The binder covers a patch of the DUF427 domain-containing protein from Burkholderiales where an exposed strand edge lies among aromatic side chains and short helical segments.

Target sequence: MKAIWNGAVLADSDDIVVVGGDQYFPEAALQRTHTSFSNHRSSSERGQAHYLSLFVNGEFNADAVWFYPEPAEEYPELKGRVAFWKGVQIVD

Starting minibinder, 93 residues: QLSPDREAILVARGENQFLIIIEGGKVFLFGLSSTLSEGVKMNEKVEDLKEKNPDISAEELAKQLAELLKKEGVTVKMLTEEQFKELDFPYNQ

This is the structural model for those sequences.
């Protein structure tokens, strides 16, 4: 599967975990030159989400990537993975 | 130093590499060859320093951050404009 935004492949992997309808890519598949760390946080039953923002072709997409540095005990499969929203397309 | 209001710093902690860009009162931390967990730790240091000095110039923030990281044994390189251009970084699109 590929995550694509504004003409760039942000991640490409066949190692996908699906939780709550969201595709979770291995962090090693993430193209890090497009991502900057954000101070945004959110909390849910999955744990505390941290975010990355995207830079692609001079365009900025705030908080478009999330991950759980320390997922809740019920969600160990989320550790070391990233997910996408805010217009990032997931294609096979 | 890239300009009075823009600095770029290449940072290495063991196998983890980061690029820090300070511009227009904002700080952007990019993980080049790093784990997300190490990136979280690095981001916390950057934000703590910025919170303590909210009106700090890019030049002074870069100096204080470099001093802090060097005291912790982190390798820090202040980039020239030519060195930053050689990275061909998407930020400069």
């Amino acid at each position: 599967m590929k995550a694509i935004w504004n003409g760039a492949v942000l991640a490409d992997s066949d190692d996908i975990v699906v939780v709550g309808g969201d595709q979770y890519f291995p962090e090693a598949a993430l193209q890090r030159t497009h991502t900057s760390f954000s101070n945004h946080r959110s909390s849910s039953e999955r744990g505390q989400a941290h975010y990355l923002s995207l830079f692609v072709n001079g365009e900025f997409n705030a908080d478009a990537v999330w991950f759980y540095p320390e997922p809740a005990e019920e969600y160990p499969e989320l550790k070391g993975r990233v997910a996408f929203w805010k217009g990032v397309q997931i294609v096979d | 130093q890239l300009s009075p209001d823009r600095e770029a710093i290449l940072v290495a902690r063991g196998e983890n590499q980061f690029l820090i860009i300070i511009e227009g009162g904002k700080v952007f931390l990019f993980g080049l060859s790093s784990t997300l967990s190490e990136g979280v730790k690095m981001n916390e240091k950057v934000e703590d320093l910025k919170e303590k000095n909210p009106d700090i110039s890019a030049e002074e923030l870069a100096k204080q951050l470099a001093e802090l990281l060097k005291k912790e044994g982190v390798t820090v390189k202040m980039l020239t404009e030519e060195q930053f251009k050689e990275l061909d970084f998407p930020y400069n699109q």

All structures and binding outcomes here are computed, not measured. Each variant is made from the running best, initially the starting design, and compared with it. Substituted residues are always the binder's, and their contact partners the target's.

Leu32Phe + Ser34Ala alters a loop where Leu32 grazes target Arg32 and Thr33, and Ser34 hydrogen-bonds to Arg32. Predicted binding is essentially unchanged, and the pair is not kept. Phe32 remains peripheral and Ala34 retains only the backbone bond, suggesting that the serine hydroxyl is dispensable.

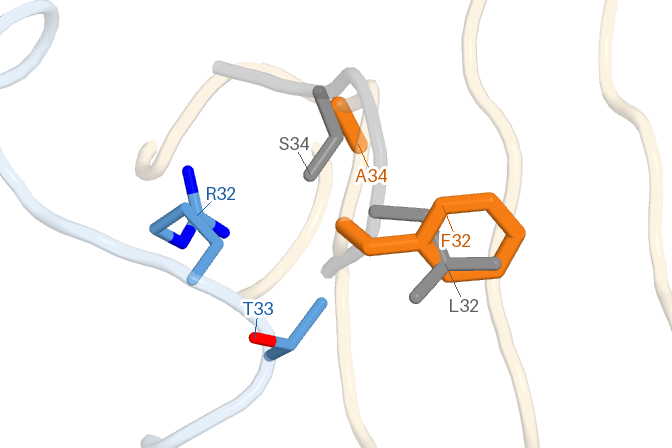
Leu32Phe and Ser34Ala beside target Arg32 and Thr33, with old side chains gray, new ones orange and target residues blue. In every panel, a dashed line is a polar contact in that particular model; only those that persist from model to model count as bonds in the text.

Leu29Tyr + Pro90Met replaces a strand leucine that meets target Phe37 through backbone bonding and packing, and a loop proline against Thr33 and His34. The variant is far inferior by the score. Tyr29 loses the pairing, Met90 keeps only Thr33, and binder Phe30 leaves its partners, suggesting a displaced strand.

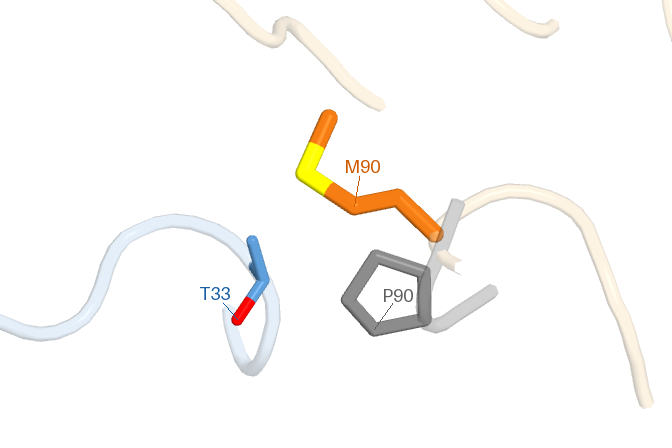
Pro90Met near target Thr33, with the old binder superimposed on the new pose.

Leu29Phe + Leu32Asp changes the same Phe37 partner and the leucine skirting target Arg32 and Thr33. Much weaker binding is predicted. Phe29 preserves the pairing, but Asp32 has no stable partner and binder Ser34 loses a hydrogen bond to Arg32. Either aromatic bulk or the new charge could be responsible.

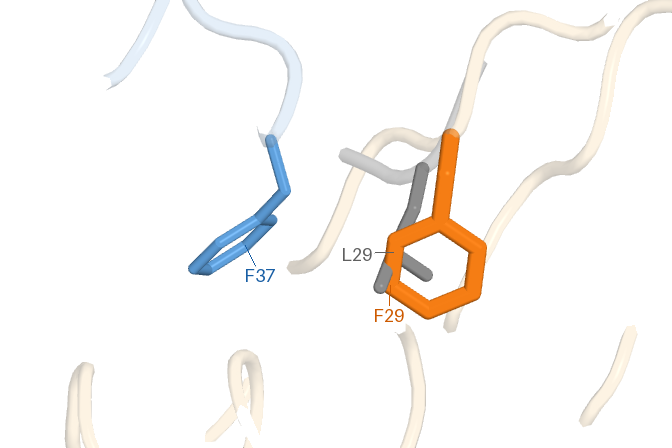
Leu29Phe beside target Phe37.

Leu29Met + Phe30Leu + Pro90His revisits the partners of target Phe37, Thr33 and His34, and replaces a strand phenylalanine lying on Thr35, Ser36 and Phe55. It is predicted to diminish binding. Met29 adds a backbone bond to Ser36, but Leu30 reaches only Thr33 and His90 only His34, so lost packing may outweigh the gain.

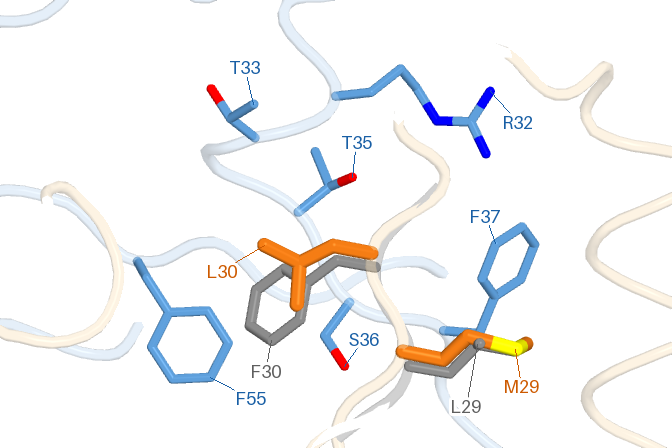
Leu29Met and Phe30Leu near target Thr33, Ser36, Phe37 and Phe55.

Ser34Asp + Leu36Val + Phe89Trp changes the serine bonded to target Arg32, a helix leucine nestled among Glu27, Arg32, Phe37 and Phe67, and a loop phenylalanine on Thr33. By the score, it is greatly inferior. No reliable complex emerges, leaving the cause uncertain, although valine may be too short for the leucine's pocket.

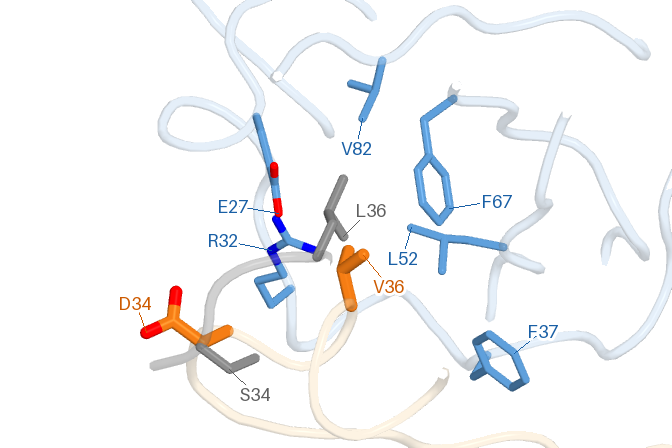
Ser34Asp and Leu36Val with target Glu27, Arg32, Phe37 and Phe67.

Leu29Ile + Asn43Val replaces two residues touching target Phe37, of which the helical Asn43 also hydrogen-bonds to Asn39. The variant is about level by the score and is set aside. Ile29 keeps the pairing and adds a backbone bond to Ser36, while Val43 rests against Phe37 and Asn39, perhaps offsetting the lost hydrogen bond.

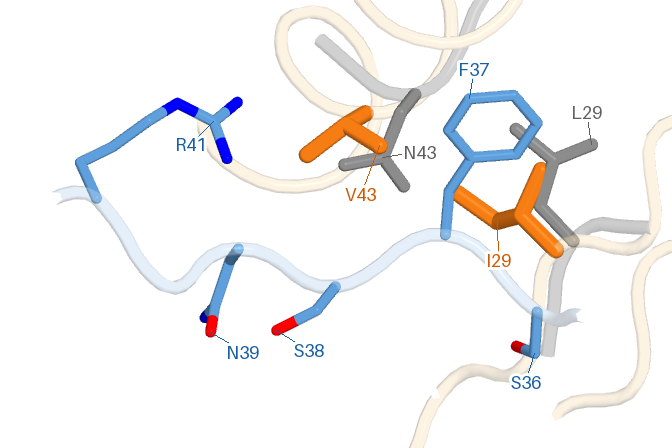
Leu29Ile and Asn43Val along target Ser36, Phe37 and Asn39.

Phe18Ala + Leu32Phe + Ser34Asp involves a strand residue without stable target contacts and the two loop residues by target Arg32. It is predicted to bind far more weakly. Phe32 and Asp34 merely brush Arg32, with no salt bridge. Since Phe32 is tolerated earlier, the aspartate or a loss of internal packing at Ala18 seems the likelier cause.

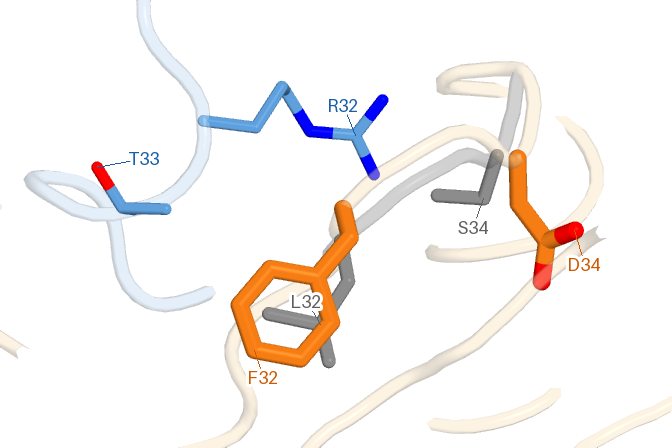
Leu32Phe and Ser34Asp near target Arg32 and Thr33.

Phe30Ser + Gly39Ile + Phe89Met removes the rings on target Thr35, Ser36, Phe55 and Thr33, and enlarges a helix glycine that skims Phe37. Predicted binding diminishes sharply. The binder cannot be placed with confidence; lost aromatic packing and crowding at position 39 are both plausible reasons.

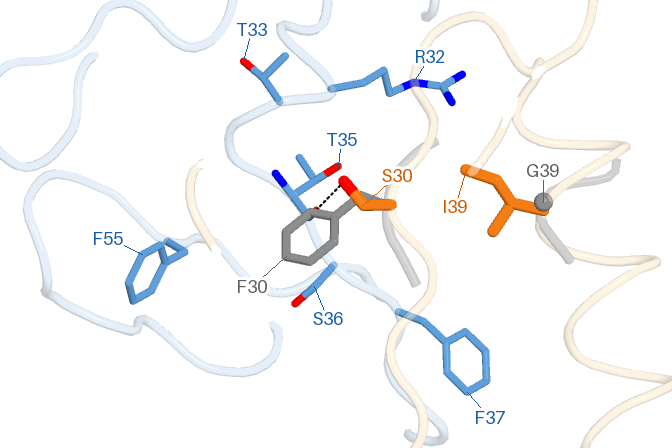
Phe30Ser and Gly39Ile with target Thr35, Ser36, Phe37 and Phe55.

Phe30Asn + Leu36Tyr + Pro90Ser exchanges the ring on target Phe55, the pocket leucine by Phe37 and Phe67, and the proline on Thr33 and His34. The result is far inferior by the score. Its binding mode is unresolved, possibly because small polar residues give up packing while tyrosine overfills the pocket.

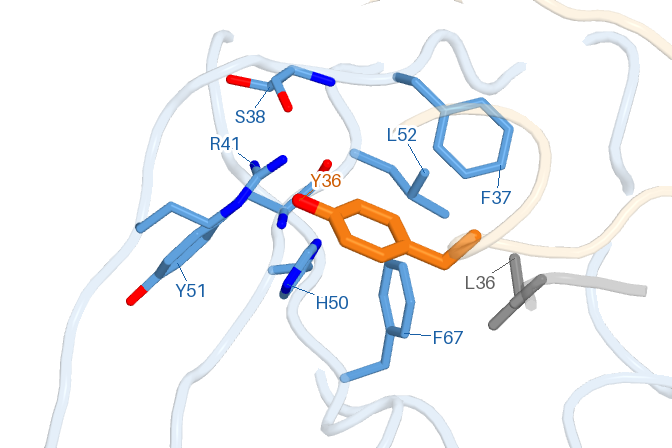
Leu36Tyr near target Phe37, His50, Leu52 and Phe67, with the variant superimposed on the earlier pose.

Arg13Asp + Ser34Ala + Ser37Glu changes a strand arginine and a helix serine, neither in stable target contact, along with Ser34, bonded to target Arg32. The combination is predicted to boost binding and becomes the running best. Ala34 keeps the backbone bond and binder Leu32 settles on Thr33, but neither acid has a steady partner. These contacts do not clearly explain the gain, though longer-range electrostatics may contribute.

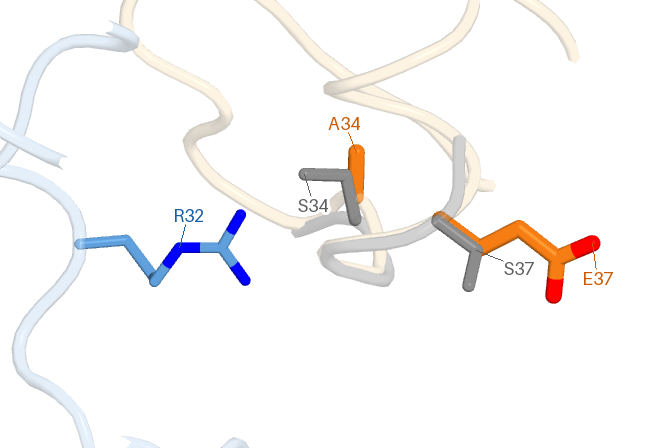
Ser34Ala and Ser37Glu with target Arg32.

Phe30Ala + Leu32Ile + Leu36Gln alters the ring on target Thr35, Ser36 and Phe55, the leucine now on Thr33, and the leucine against Glu27, Phe37 and Phe67. The variant is predicted to bind much more weakly. No dependable arrangement is found, consistent with stripping two hydrophobic anchors at once.

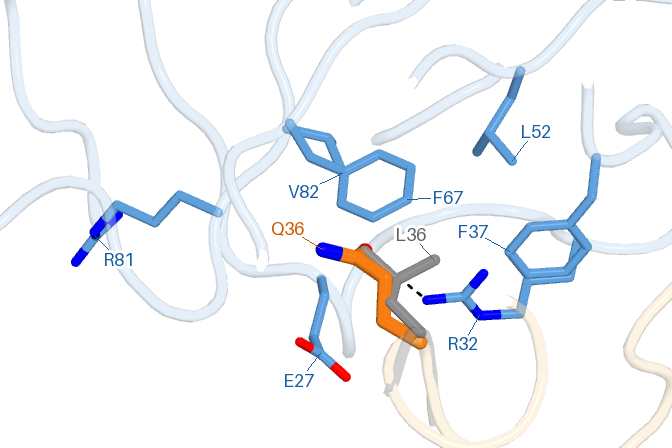
Leu36Gln among target Glu27, Phe37, Leu52 and Phe67.

Thr35Ile + Phe89Asp replaces a loop threonine at the fringe of target Glu27 and Arg32, and the phenylalanine on Thr33. It proves markedly inferior by the score. Ile35 stays marginal, Asp89 disengages, and binder Pro90 and Gln93 lose His34 and Asn57, respectively. A charge at position 89 may loosen the binder's tail.

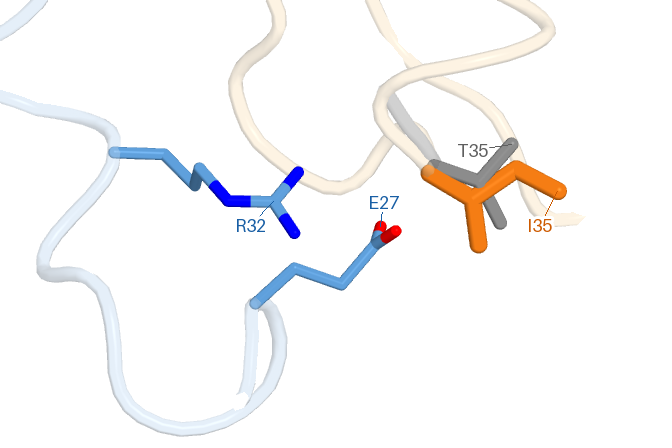
Thr35Ile beside target Glu27 and Arg32.

Gly31Thr adds a side chain to a strand residue that holds target Arg32 through a backbone hydrogen bond alone. Tighter binding is predicted, and the substitution is carried forward. Thr31 keeps that bond, adds another to Arg32 and lies against Phe37, while binder Phe28, Phe30 and Leu36 gain packing. Threonine probably suits the site because it favors strands and offers both a hydroxyl and a methyl group.

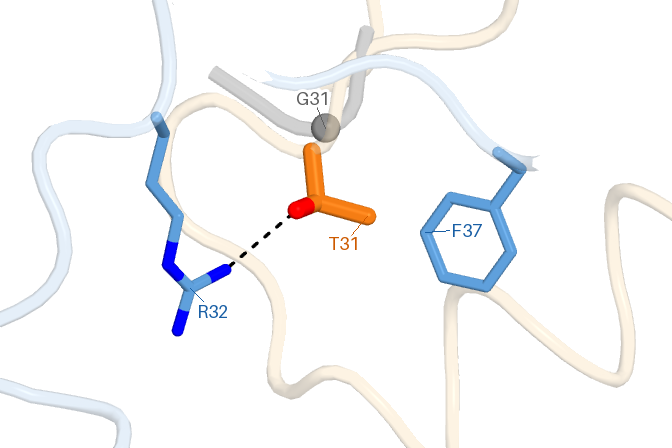
Gly31Thr with target Arg32 and Phe37.

Thr31Phe puts a ring in place of that partner of target Arg32 and Phe37. This variant is inferior by the score. Phe31 touches target Leu30, Arg32, Phe37 and Leu52, but the hydrogen bonds disappear and binder Leu36 loses Arg32 and Phe37. The ring appears to compete with the leucine for space.

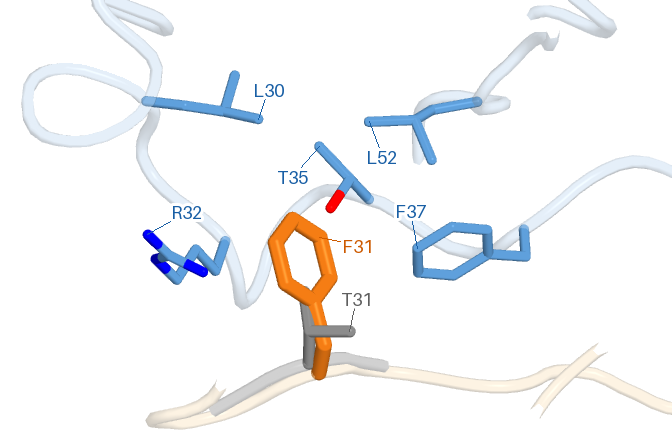
Thr31Phe among target Leu30, Arg32, Phe37 and Leu52.

Leu29Val + Ala34Asn + Glu37Lys changes the backbone partners of target Phe37 and Arg32, and a glutamate that now forms a salt bridge with Lys79 while lying near Glu70. The set is predicted to diminish binding greatly. No trustworthy complex results. Charge reversal beside Lys79 is a possible cause, inseparable from the other substitutions.

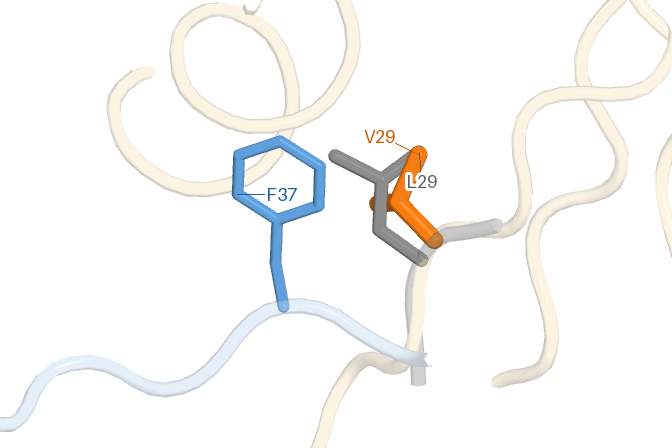
Leu29Val beside target Phe37, with the variant superimposed on the earlier pose.

Ala34Phe + Leu36Met + Glu47Asp replaces the alanine bonded to target Arg32, the pocket leucine with its backbone bond to Glu27, and a helix glutamate hydrogen-bonded to Asn39. Binding is predicted to be far weaker. Phe34 keeps its backbone bond, but Met36 loses the Glu27 bond and Arg32 packing. Asp47 trades Asn39 for a salt bridge with Arg41, and binder Glu37 loses Lys79, together suggesting a shifted helix.

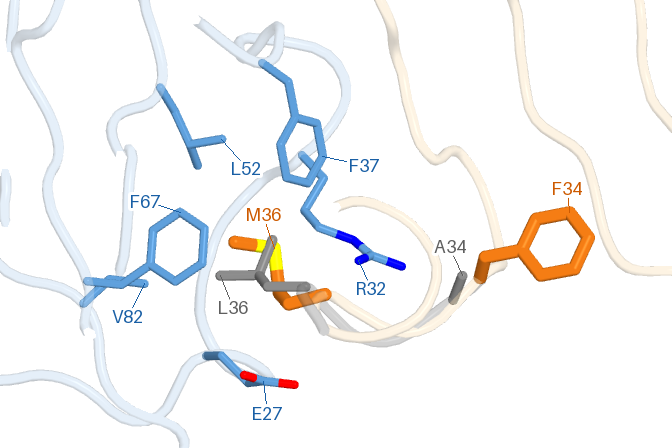
Ala34Phe and Leu36Met with target Glu27, Arg32, Phe37 and Phe67.

Phe30Met + Phe89Gln substitutes flexible chains for the ring spanning target Thr33, Thr35, Ser36 and Phe55 and the tail ring on Thr33. The pair is far inferior by the score. Met30 retains only Thr33 and Gln89 has no lasting contact, so lost nonpolar coverage is the likely cost.

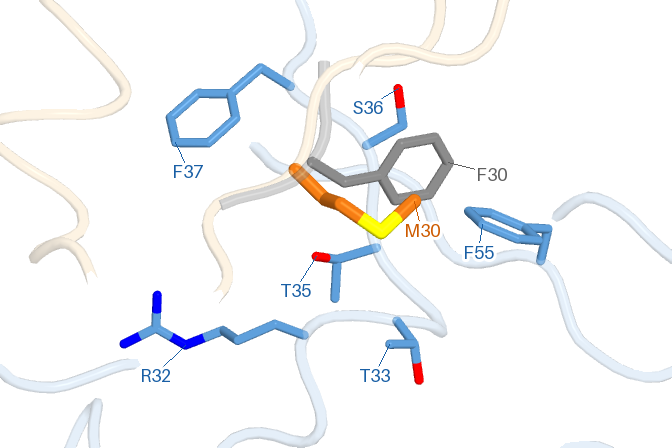
Phe30Met near target Thr33, Thr35, Ser36 and Phe55.

Asp55Asn + Phe89Ile neutralizes a loop residue lacking stable target contacts and changes the same tail ring on target Thr33. The variant is superior by the score, and both substitutions are kept. Ile89 still rests on Thr33 and Asn55 remains unengaged. A compact hydrophobe may fit better, but the contacts do not show which substitution helps.

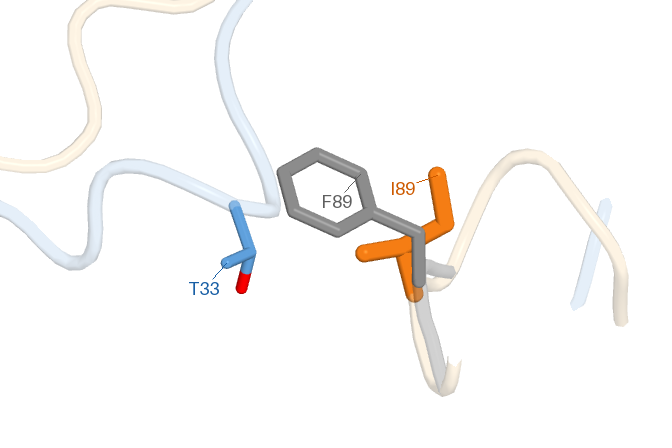
Phe89Ile beside target Thr33.

The best design overall carries Arg13Asp + Gly31Thr + Ser34Ala + Ser37Glu + Asp55Asn + Phe89Ile. It has a confidently modelled interface and is predicted to bind far more tightly than the starting design.

Final sequence: QLSPDREAILVADGENQFLIIIEGGKVFLFTLSATLEEGVKMNEKVEDLKEKNPNISAEELAKQLAELLKKEGVTVKMLTEEQFKELDIPYNQ

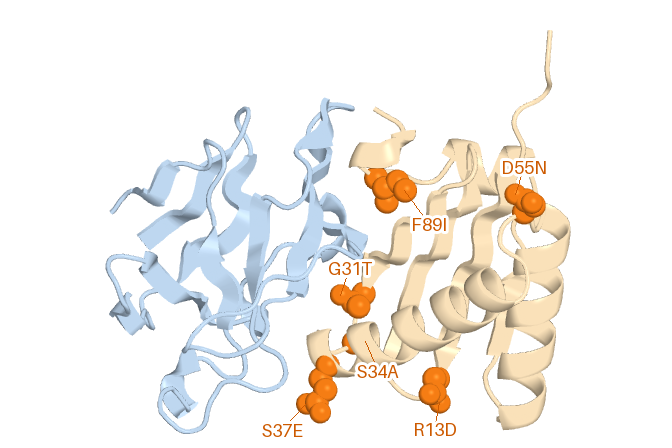
The final complex, with the target pale blue, the binder pale orange and side chains that differ from the start as orange spheres.

The predictions favor a binder strand paired with the backbone of target Phe37. That strand carries Phe28 and Phe30 over target Ser36 and Phe55, leucine or possibly isoleucine at position 29, and threonine at 31 to link Arg32 with Phe37. The threonine is the only gain traced to a single substitution.

On the binder's helix, the favored arrangement has Leu36 in the pocket by target Phe37, Leu52 and Phe67, Val40 against His50, Glu37 near Lys79, and Asn43 and Glu47 bonded to Asn39. Alanine or serine suffices at binder position 34. In the tail, nonpolar Ile89 and Pro90 cover target Thr33, with Tyr91 on Phe55.

The models disfavor an aromatic ring at binder position 31. Less certainly, because these substitutions come in combinations, they also argue against replacing Phe30, Leu36 or Pro90, and against aromatics at 29, aspartate at 34, lysine at 37 and polar residues at 89.